Designing a nanobody against a GNAT family acetyltransferase

This site on an Actinomycetes acetyltransferase of the GNAT family poses a mixed chemical problem. Proline, cysteine, leucine and tryptophan offer nonpolar surface, while nearby aspartate and arginine side chains need water or polar partners. A binder has to accommodate both.

Target sequence: MNGPYEDERTRAGAESDAGTDPGTERGARSRLEVCPPLGDAALNTLFAAAWPGHEPTDFGARLRHSLLWVAAFRGEELTGFVNVVGDGGVHAFVLDTTVHPSARRRGLGVRLVRRAADEARRAGARWLHVDYEPHLTGFYERCGFAPTAAGLRRLG

Starting nanobody: EVQLVESGGGLVQAGGSLRLSCAASGFTVSNNPMYWYRQAPGKEREWVAAILPLGVTGYADSVKGRFTISRDNSKNTVYLQMNSLKPEDTAVYYCNVELRLSGEPRGQYWGQGTQVTVSS

Here is the predicted structure of the unmutated complex.
């Protein structure tokens, strides 16, 4: 199942972070920041590590259209990212949940998405949407999503 | 011409407050993510706060709960309210924007900075 977007990168990056890491207090765990400045080099490095076939992308232009984003860092290294889009109304959409392979299986994806949900609520959203492949159901349920019917239409 | 001009810095006792201003020209602050950074002597410049076009804000852990970023769109100005100041907050504070979209002069833009000194 694909989201309303053709690029499977928009959904699949969170699944391997669905692991059972019981603690986030270990010394090497990533810290989360809301809407920190993010450069194209850092984001392209993260996406290239996480997504086979990633092509260089102008993330700066794309993030100008975001409602918010949340990033994870280990020191200065970007280890995770989630984007939220919306028009300032009551609906917002999670996109691009991405966790660096070296940071997976430690609960980081759930932390990213839950923080994004909290921030979207504070920004006025009442409904948060995500599309994902079926094997990620457990992951997004742990993030607080309830399954519902959705439609995907290929536009090109 | 894109310009960012910071003001409002000064010397303050620990526990005190300051409000910094960043007056912008040559672009619209409400259309772009706007940032505050700071640089202490001998240290790397570090991010402090962000405000996004739809008003979402973000903060570095070291200032969360004490600093508030805001803007006044009618004045094209971004603010940083700094409360409960600590000697560790001593730094030059910089306003920053990166312009990326058509219709704006693309590039990274920085103000000249404003000194904040917090005495014990």
């Amino acid at each position: 199942m694909n989201g309303p977007y053709e690029d499977e990168r928009t959904r699949a990056g969170a699944e391997s972070d669905a692991g059972t890491d019981p603690g986030t207090e270990r010394g090497a765990r990533s810290r989360l920041e809301v809407c920190p400045p993010l450069g194209d080099a850092a984001l392209n490095t993260l996406f290239a590590a996480a997504w086979p076939g990633h092509e260089p992308t102008d993330f700066g232009a794309r993030l100008r259209h975001s409602l918010l984003w949340v990033a994870a860092f280990r020191g200065e290294e970007l280890t995770g990212f989630v984007n939220v889009v919306g028009d300032g109304g009551v609906h917002a959409f999670v996109l691009d949940t991405t966790v660096h392979p070296s940071a997976r299986r430690r609960g980081l994806g759930v932390r990213l998405v839950r923080r994004a949900a909290d921030e979207a609520r504070r920004a006025g959203a009442r409904w948060l949407h995500v599309d994902y492949e079926p094997h990620l159901t457990g992951f997004y349920e742990r993030c607080g999503f309830a399954p519902t019917a959705a439609g995907l239409r290929r536009l090109g | 011409e894109v310009q960012l001009v910071e003001s409002g810095g000064g010397l303050v006792q620990a526990g005190g407050s300051l409000r910094l201003s960043c007056a912008a020209s040559g672009f619209t602050v409400s259309n772009n993510p706007m940032y505050w950074y700071r640089q202490a002597p001998g240290k790397e410049r570090e991010w402090v706060a962000a405000i996004l076009p739809l008003g979402v804000t973000g903060y570095a852990d070291s200032v969360k709960g004490r600093f508030t970023i805001s803007r006044d769109n009618s004045k094209n100005t971004v603010y940083l309210q700094m409360n409960s100041l600590k000697p560790e907050d001593t730094a030059v504070y910089y306003c920053n924007v990166e312009l990326r979209l058509s219709g704006e002069p693309r590039g990274q833009y920085w103000g000249q900075g404003t000194q904040v000194t917090v005495s014990s």

Structures and outcomes alike are computed rather than measured, with each mutation's effect inferred from how a structure prediction model scores the interface. Numbering is sequential along each chain and follows no antibody scheme. Mutations are always in the binder, and the parent sequence is the best design so far.

Trial 1. Arg106, in the binder's CDR3 loop, only grazes target Asp58. What does Arg106→Tyr do? Prediction: It is expected to help binding and is carried forward. The tyrosine lies against target Asp58, Gly60 and Arg64, hydrogen bonding to Arg64 and the Ala61 backbone, while binder Pro33 gains contact with target Trp69. These gains apparently outweigh the contacts that binder Arg100 and Leu101 lose, including Arg100's salt bridge to target Asp40.

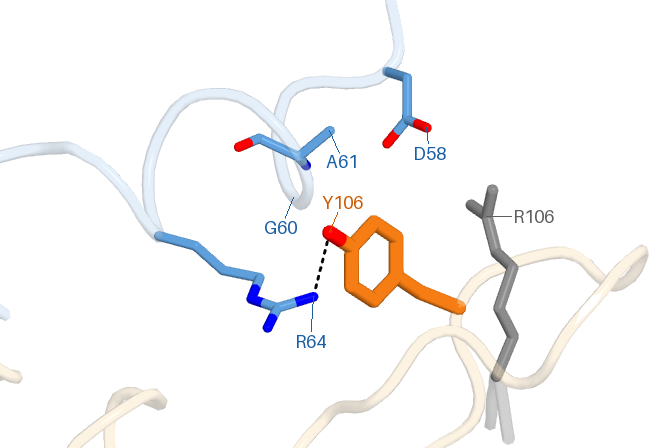
Arg106→Tyr, with the old binder laid onto the new pose, the old side chain gray, the new one orange, and target Asp58, Gly60, Ala61 and Arg64 blue. In every panel, a dashed line is a polar contact in that particular model; the text counts only contacts that most of the models share.

Trial 2. In CDR2, Val56 rests against target Leu67 and Leu68, while binder Pro53 and Thr57 skim target Arg64 and Val34, respectively. How do Pro53→Asp, Val56→Met and Thr57→Tyr fare together? Prediction: They are predicted to impair binding severely. The model finds no reliable pose, so contacts cannot identify the cause.

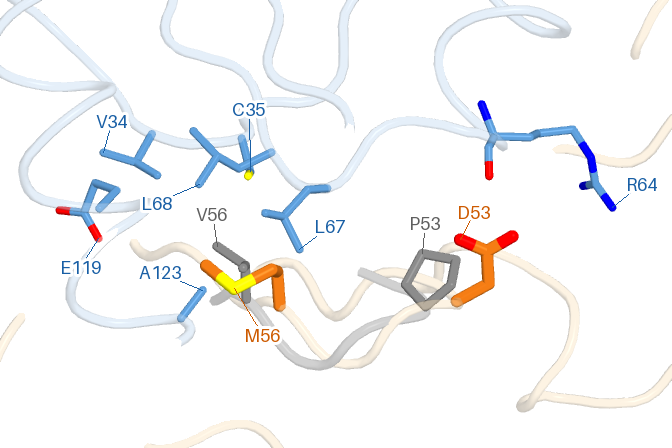
Val56→Met and Pro53→Asp, with target residues including Arg64, Leu67 and Leu68.

Trial 3. Binder Ala50 touches target Cys35, Leu54 meets target Leu67 and Asp87, and Arg100 forms a salt bridge with target Asp58. What follows from Ala50→Gly, Leu54→Ile and Arg100→Leu? Prediction: The variant is far inferior by the score and cannot be placed confidently. Lost nonpolar contact, altered branching or the missing charge could each contribute.

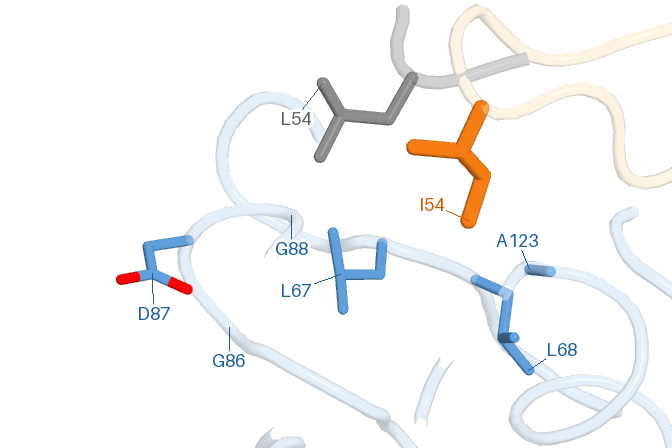
Leu54→Ile, with target residues including Leu67, Leu68 and Asp87.

Trial 4. Asn31 in CDR1 and Pro53 in CDR2 brush target Arg64, and binder Leu52 contacts target Cys35 and Trp69. What about Asn31→Glu, Leu52→Thr and Pro53→Ala? Prediction: The set is predicted to strengthen binding and joins the parent sequence. Thr52 keeps the leucine's partners and adds a hydrogen bond to the target's Leu67 backbone, while Glu31 and Ala53 remain peripheral. Binder Leu54 loses contact with target Asp87, and Tyr106 its bond to target Ala61. The new hydrogen bond is a plausible reason for the gain, but no mutation is isolated here.

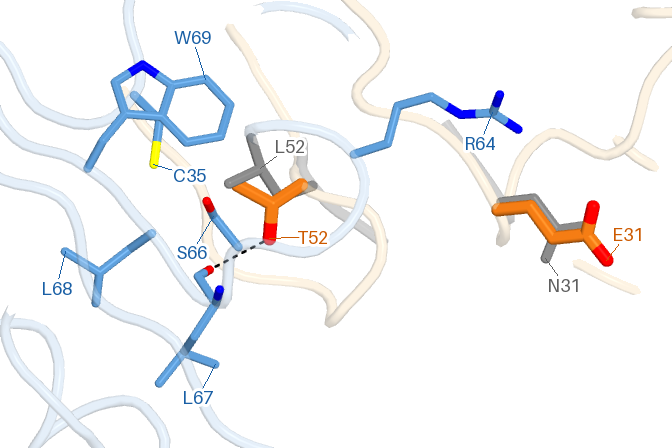
Leu52→Thr and Asn31→Glu, with target residues including Cys35, Arg64, Leu67 and Trp69.

Trial 5. Binder Tyr106 now rests on target Gly60, Arg100 pairs with target Asp58, and Thr57 grazes target Val34. How do Thr57→Tyr, Arg100→Lys and Tyr106→Ser compare? Prediction: Modelled binding is about the same, and the parent sequence stays. Tyr57 remains marginal, Lys100 hardly reaches target Asp58, and Ser106 has no lasting contact. These CDR3 interactions may therefore contribute little in this background.

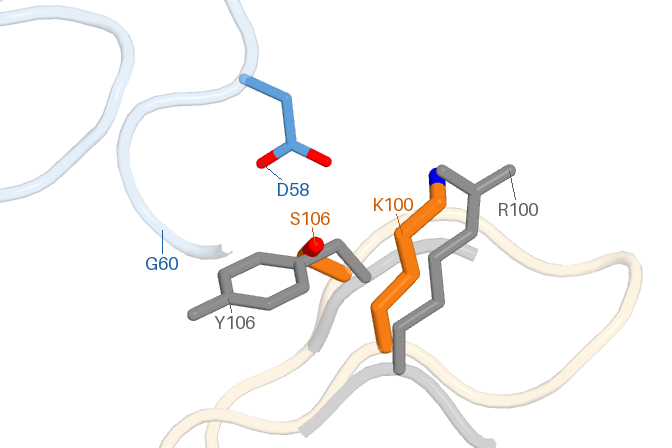
Arg100→Lys and Tyr106→Ser, with target Asp58 and Gly60.

Trial 6. Gly58 in CDR2 makes only faint contact with target Val34. What does adding a methyl group through Gly58→Ala do? Prediction: It is expected to hurt binding, so glycine stays. Alanine sits against target Val34, and that added contact does not explain the loss. Glycine may permit a backbone shape or close approach that alanine hinders.

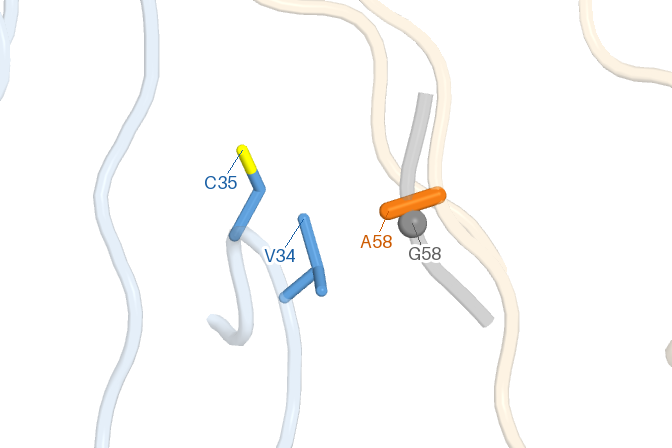
Gly58→Ala, with target Val34 and Cys35.

Trial 7. Binder Tyr106 still lies against target Gly60. What happens when Tyr106→Arg restores the starting residue? Prediction: The reversal is predicted to improve binding and is kept. Arginine retains the contact and forms a salt bridge with target Asp58, while binder Glu31 gains one with target Arg64. Tyrosine was favored before the mutations of trial 4, so the preference here seems to depend on the rest of the binder.

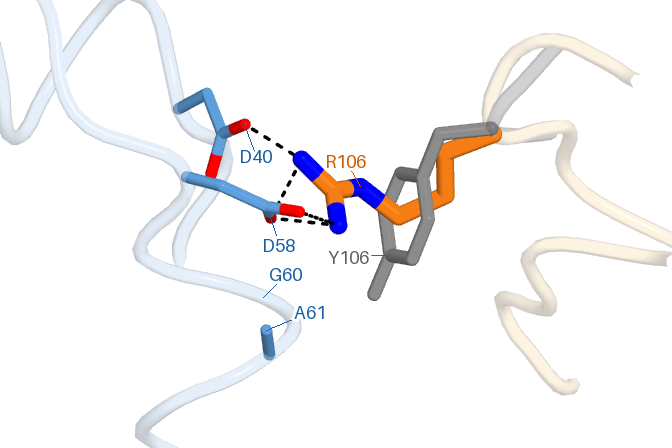
Tyr106→Arg, with target Asp40, Asp58, Gly60 and Ala61.

Trial 8. Pro33 in CDR1 nestles against target Arg64 and Trp69. What is the effect of Pro33→Lys? Prediction: Binding is predicted to weaken greatly. Lysine keeps only the tryptophan contact, and binder Glu31 loses its salt bridge and backbone hydrogen bond to target Arg64. Proline probably holds the loop in shape, and a positive charge may be unwelcome near that arginine.

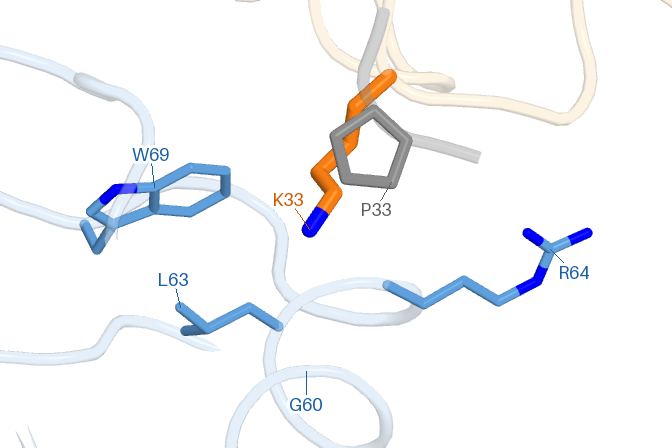
Pro33→Lys, with target Gly60, Leu63, Arg64 and Trp69.

Trial 9. Binder Arg106 pairs with target Asp58 and touches target Gly60. How does Arg106→Asn fare? Prediction: The score is essentially unchanged, and arginine stays. Asparagine hydrogen bonds to target Asp58, perhaps standing in for the salt bridge. Binder Glu31 loses its salt bridge and backbone bond to target Arg64 here too, suggesting that neither is indispensable.

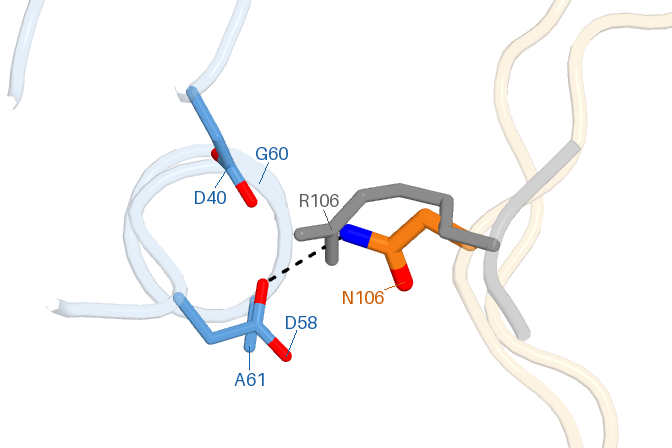
Arg106→Asn, with target Asp40, Asp58, Gly60 and Ala61.

Trial 10. Binder Glu31 engages target Arg64, Tyr35 in CDR1 leans on target Pro37, and Arg106 meets target Asp58 and Gly60. What do Glu31→Asp, Tyr35→His and Arg106→Ser do? Prediction: Together they are expected to hurt binding badly. His35 still contacts the proline and Leu54 regains target Asp87, but Asp31 and Ser106 scarcely reach their partners. Shortening both side chains may be costly, though the histidine could share the blame.

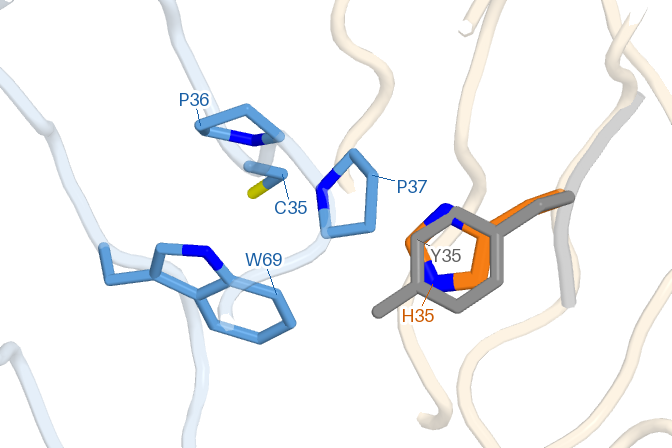
Tyr35→His, with target Cys35, Pro36, Pro37 and Trp69.

Trial 11. Binder Thr52 contacts target Cys35, Leu67 and Trp69 and bonds to the Leu67 backbone. Binder Glu31 and Arg100 pair with target Arg64 and Asp58, respectively. What follows from Glu31→Asn, Thr52→Leu and Arg100→Glu? Prediction: This design is inferior by the score. Asn31 has no stable contact, and Leu52 lacks the backbone bond. Glu100 forms a salt bridge with target Arg64 but sits near the negative charge of target Asp58. Lost bonds and repulsion may both matter.

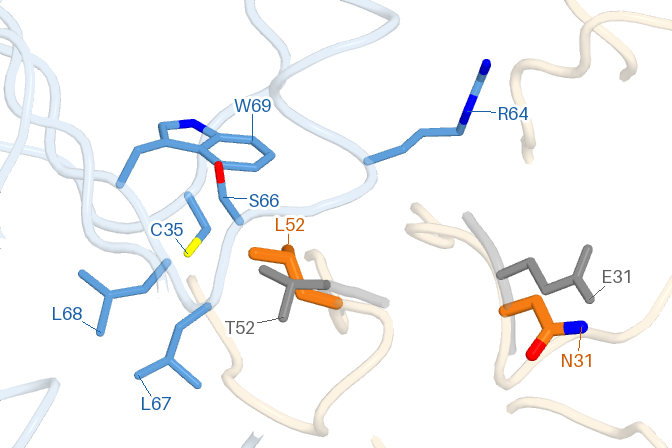
Thr52→Leu and Glu31→Asn, with target residues including Cys35, Arg64, Leu67 and Trp69.

Trial 12. Binder Thr52 combines its bond to the target's Leu67 backbone with nonpolar contacts. What does Thr52→Ile, another beta-branched side chain, do alone? Prediction: It is predicted to weaken binding sharply. Isoleucine touches target Cys35, Leu68 and Trp69 but has no hydroxyl to make the bond. Binder Glu31 also loses its salt bridge, but trial 9 tolerated that, so the missing hydroxyl or extra bulk is the likelier cause.

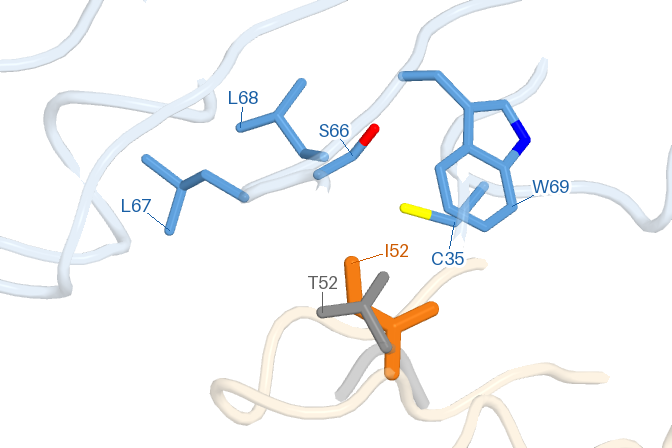
Thr52→Ile, with target Cys35, Ser66, Leu67, Leu68 and Trp69.

Trial 13. Asn32 in CDR1 hydrogen bonds to target Arg64, Tyr35 touches target Pro37, and Arg106 engages target Asp58 and Gly60. How do Asn32→Gly, Tyr35→His and Arg106→Ala compare? Prediction: They are predicted to impair binding. His35 keeps its contact, but Gly32 only skims the arginine, Ala106 disengages, and Glu31 loses its salt bridge. New contacts from the binder's Glu98 backbone to target Arg64 and from Leu54 to target Asp87 apparently fail to compensate. No single cause can be assigned.

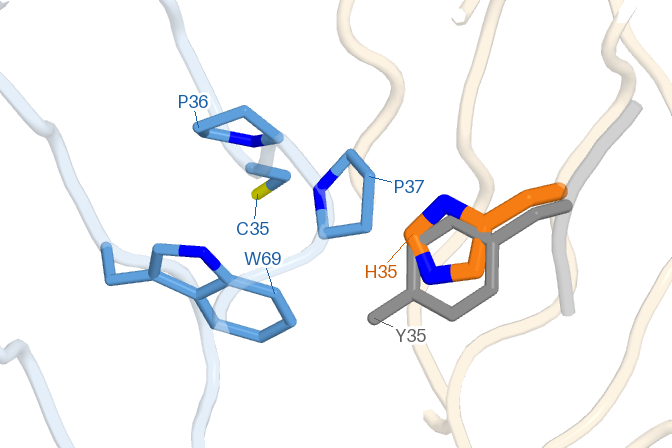
Tyr35→His, shown with target Cys35, Pro36, Pro37 and Trp69.

Trial 14. Binder Val56 sits against target Leu67 and Leu68. What does the extra carbon of Val56→Ile do? Prediction: The result is far inferior by the score. Isoleucine keeps both partners and also reaches target Ala123, so the contacts show no obvious defect. The space may simply be too tight for more than valine.

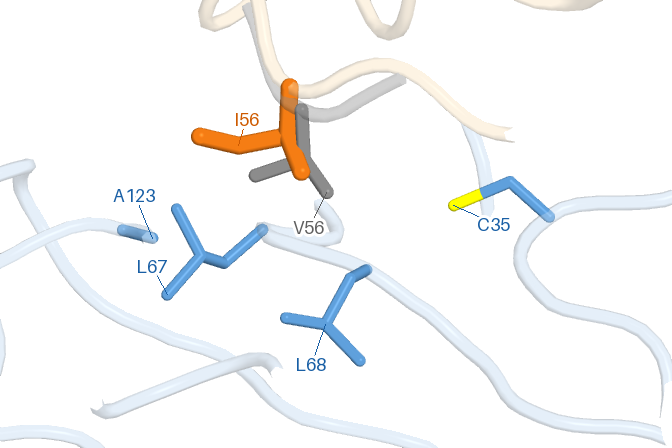
Val56→Ile, with target Cys35, Leu67, Leu68 and Ala123.

Trial 15. Binder Tyr35 meets target Pro37, Val56 meets target Leu67 and Leu68, and Gly58 brushes target Val34. What about Tyr35→Ala, Val56→Met and Gly58→Met? Prediction: They are expected to hurt binding greatly, and no dependable pose emerges. Crowding in CDR2 would fit trials 6 and 14, although losing the aromatic ring may also contribute.

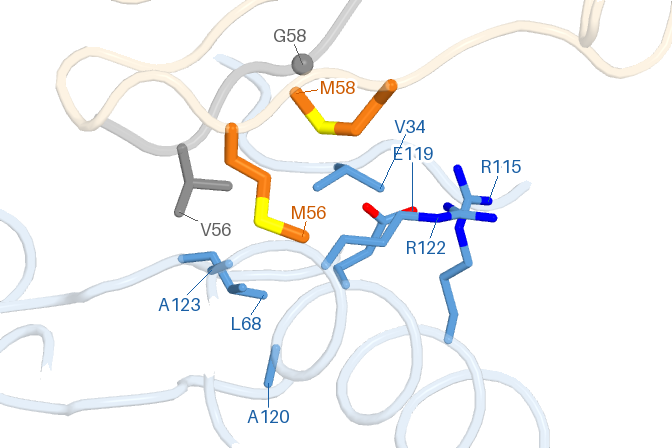
Val56→Met and Gly58→Met, with target residues including Val34, Leu68, Glu119 and Ala123.

Trial 16. Binder Glu31 holds target Arg64 through a salt bridge and a backbone hydrogen bond. What does Glu31→Arg do? Prediction: It is predicted to impair binding severely. The backbone bond survives, but like charges now sit close together, and binder Asn32 loses its bond to target Arg64. Binder Arg100 and Leu101 recover their starting contacts without rescuing the design. Repulsion is a likely reason, since merely losing the salt bridge can be tolerated.

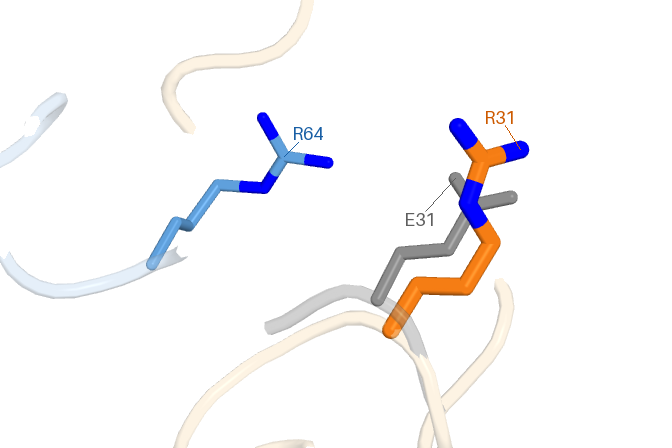
Glu31→Arg, with target Arg64.

The best design is the parent sequence from trial 7, which is far superior to the start by the score and has a confidently predicted interface. It carries Asn31→Glu, Leu52→Thr and Pro53→Ala, with position 106 back at arginine.

Final sequence: EVQLVESGGGLVQAGGSLRLSCAASGFTVSENPMYWYRQAPGKEREWVAAITALGVTGYADSVKGRFTISRDNSKNTVYLQMNSLKPEDTAVYYCNVELRLSGEPRGQYWGQGTQVTVSS

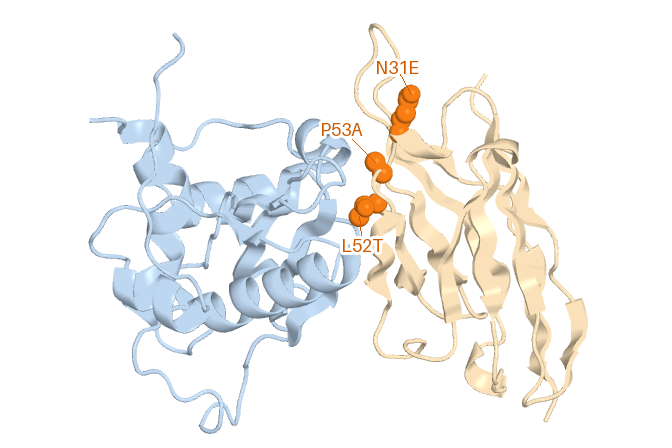
The final complex, with the target pale blue, the binder pale orange, and side chains that differ from the start as orange spheres.

The predictions favor a closely fitted nonpolar center. Binder Tyr35, Tyr37 and Trp47 gather around target Pro37, while binder Ala50, Thr52, Leu54 and Val56 cover target Cys35, Leu67, Leu68 and Trp69. Single mutations support a small hydroxyl-bearing side chain at 52 that can bond to the target backbone, valine at 56, glycine at 58 and proline at 33. The aromatic residues, Ala50, Ala53 and Leu54 are never tested alone.

At the polar edge, the predictions favor binder Glu31 and Asn32 facing target Arg64, and binder Arg100 with arginine or asparagine at 106 facing target Asp58, although individual salt bridges appear dispensable. They argue against positive charge at 31 or 33, a larger nonpolar residue at 52, and extra bulk at 56 or 58, even when that bulk adds contact.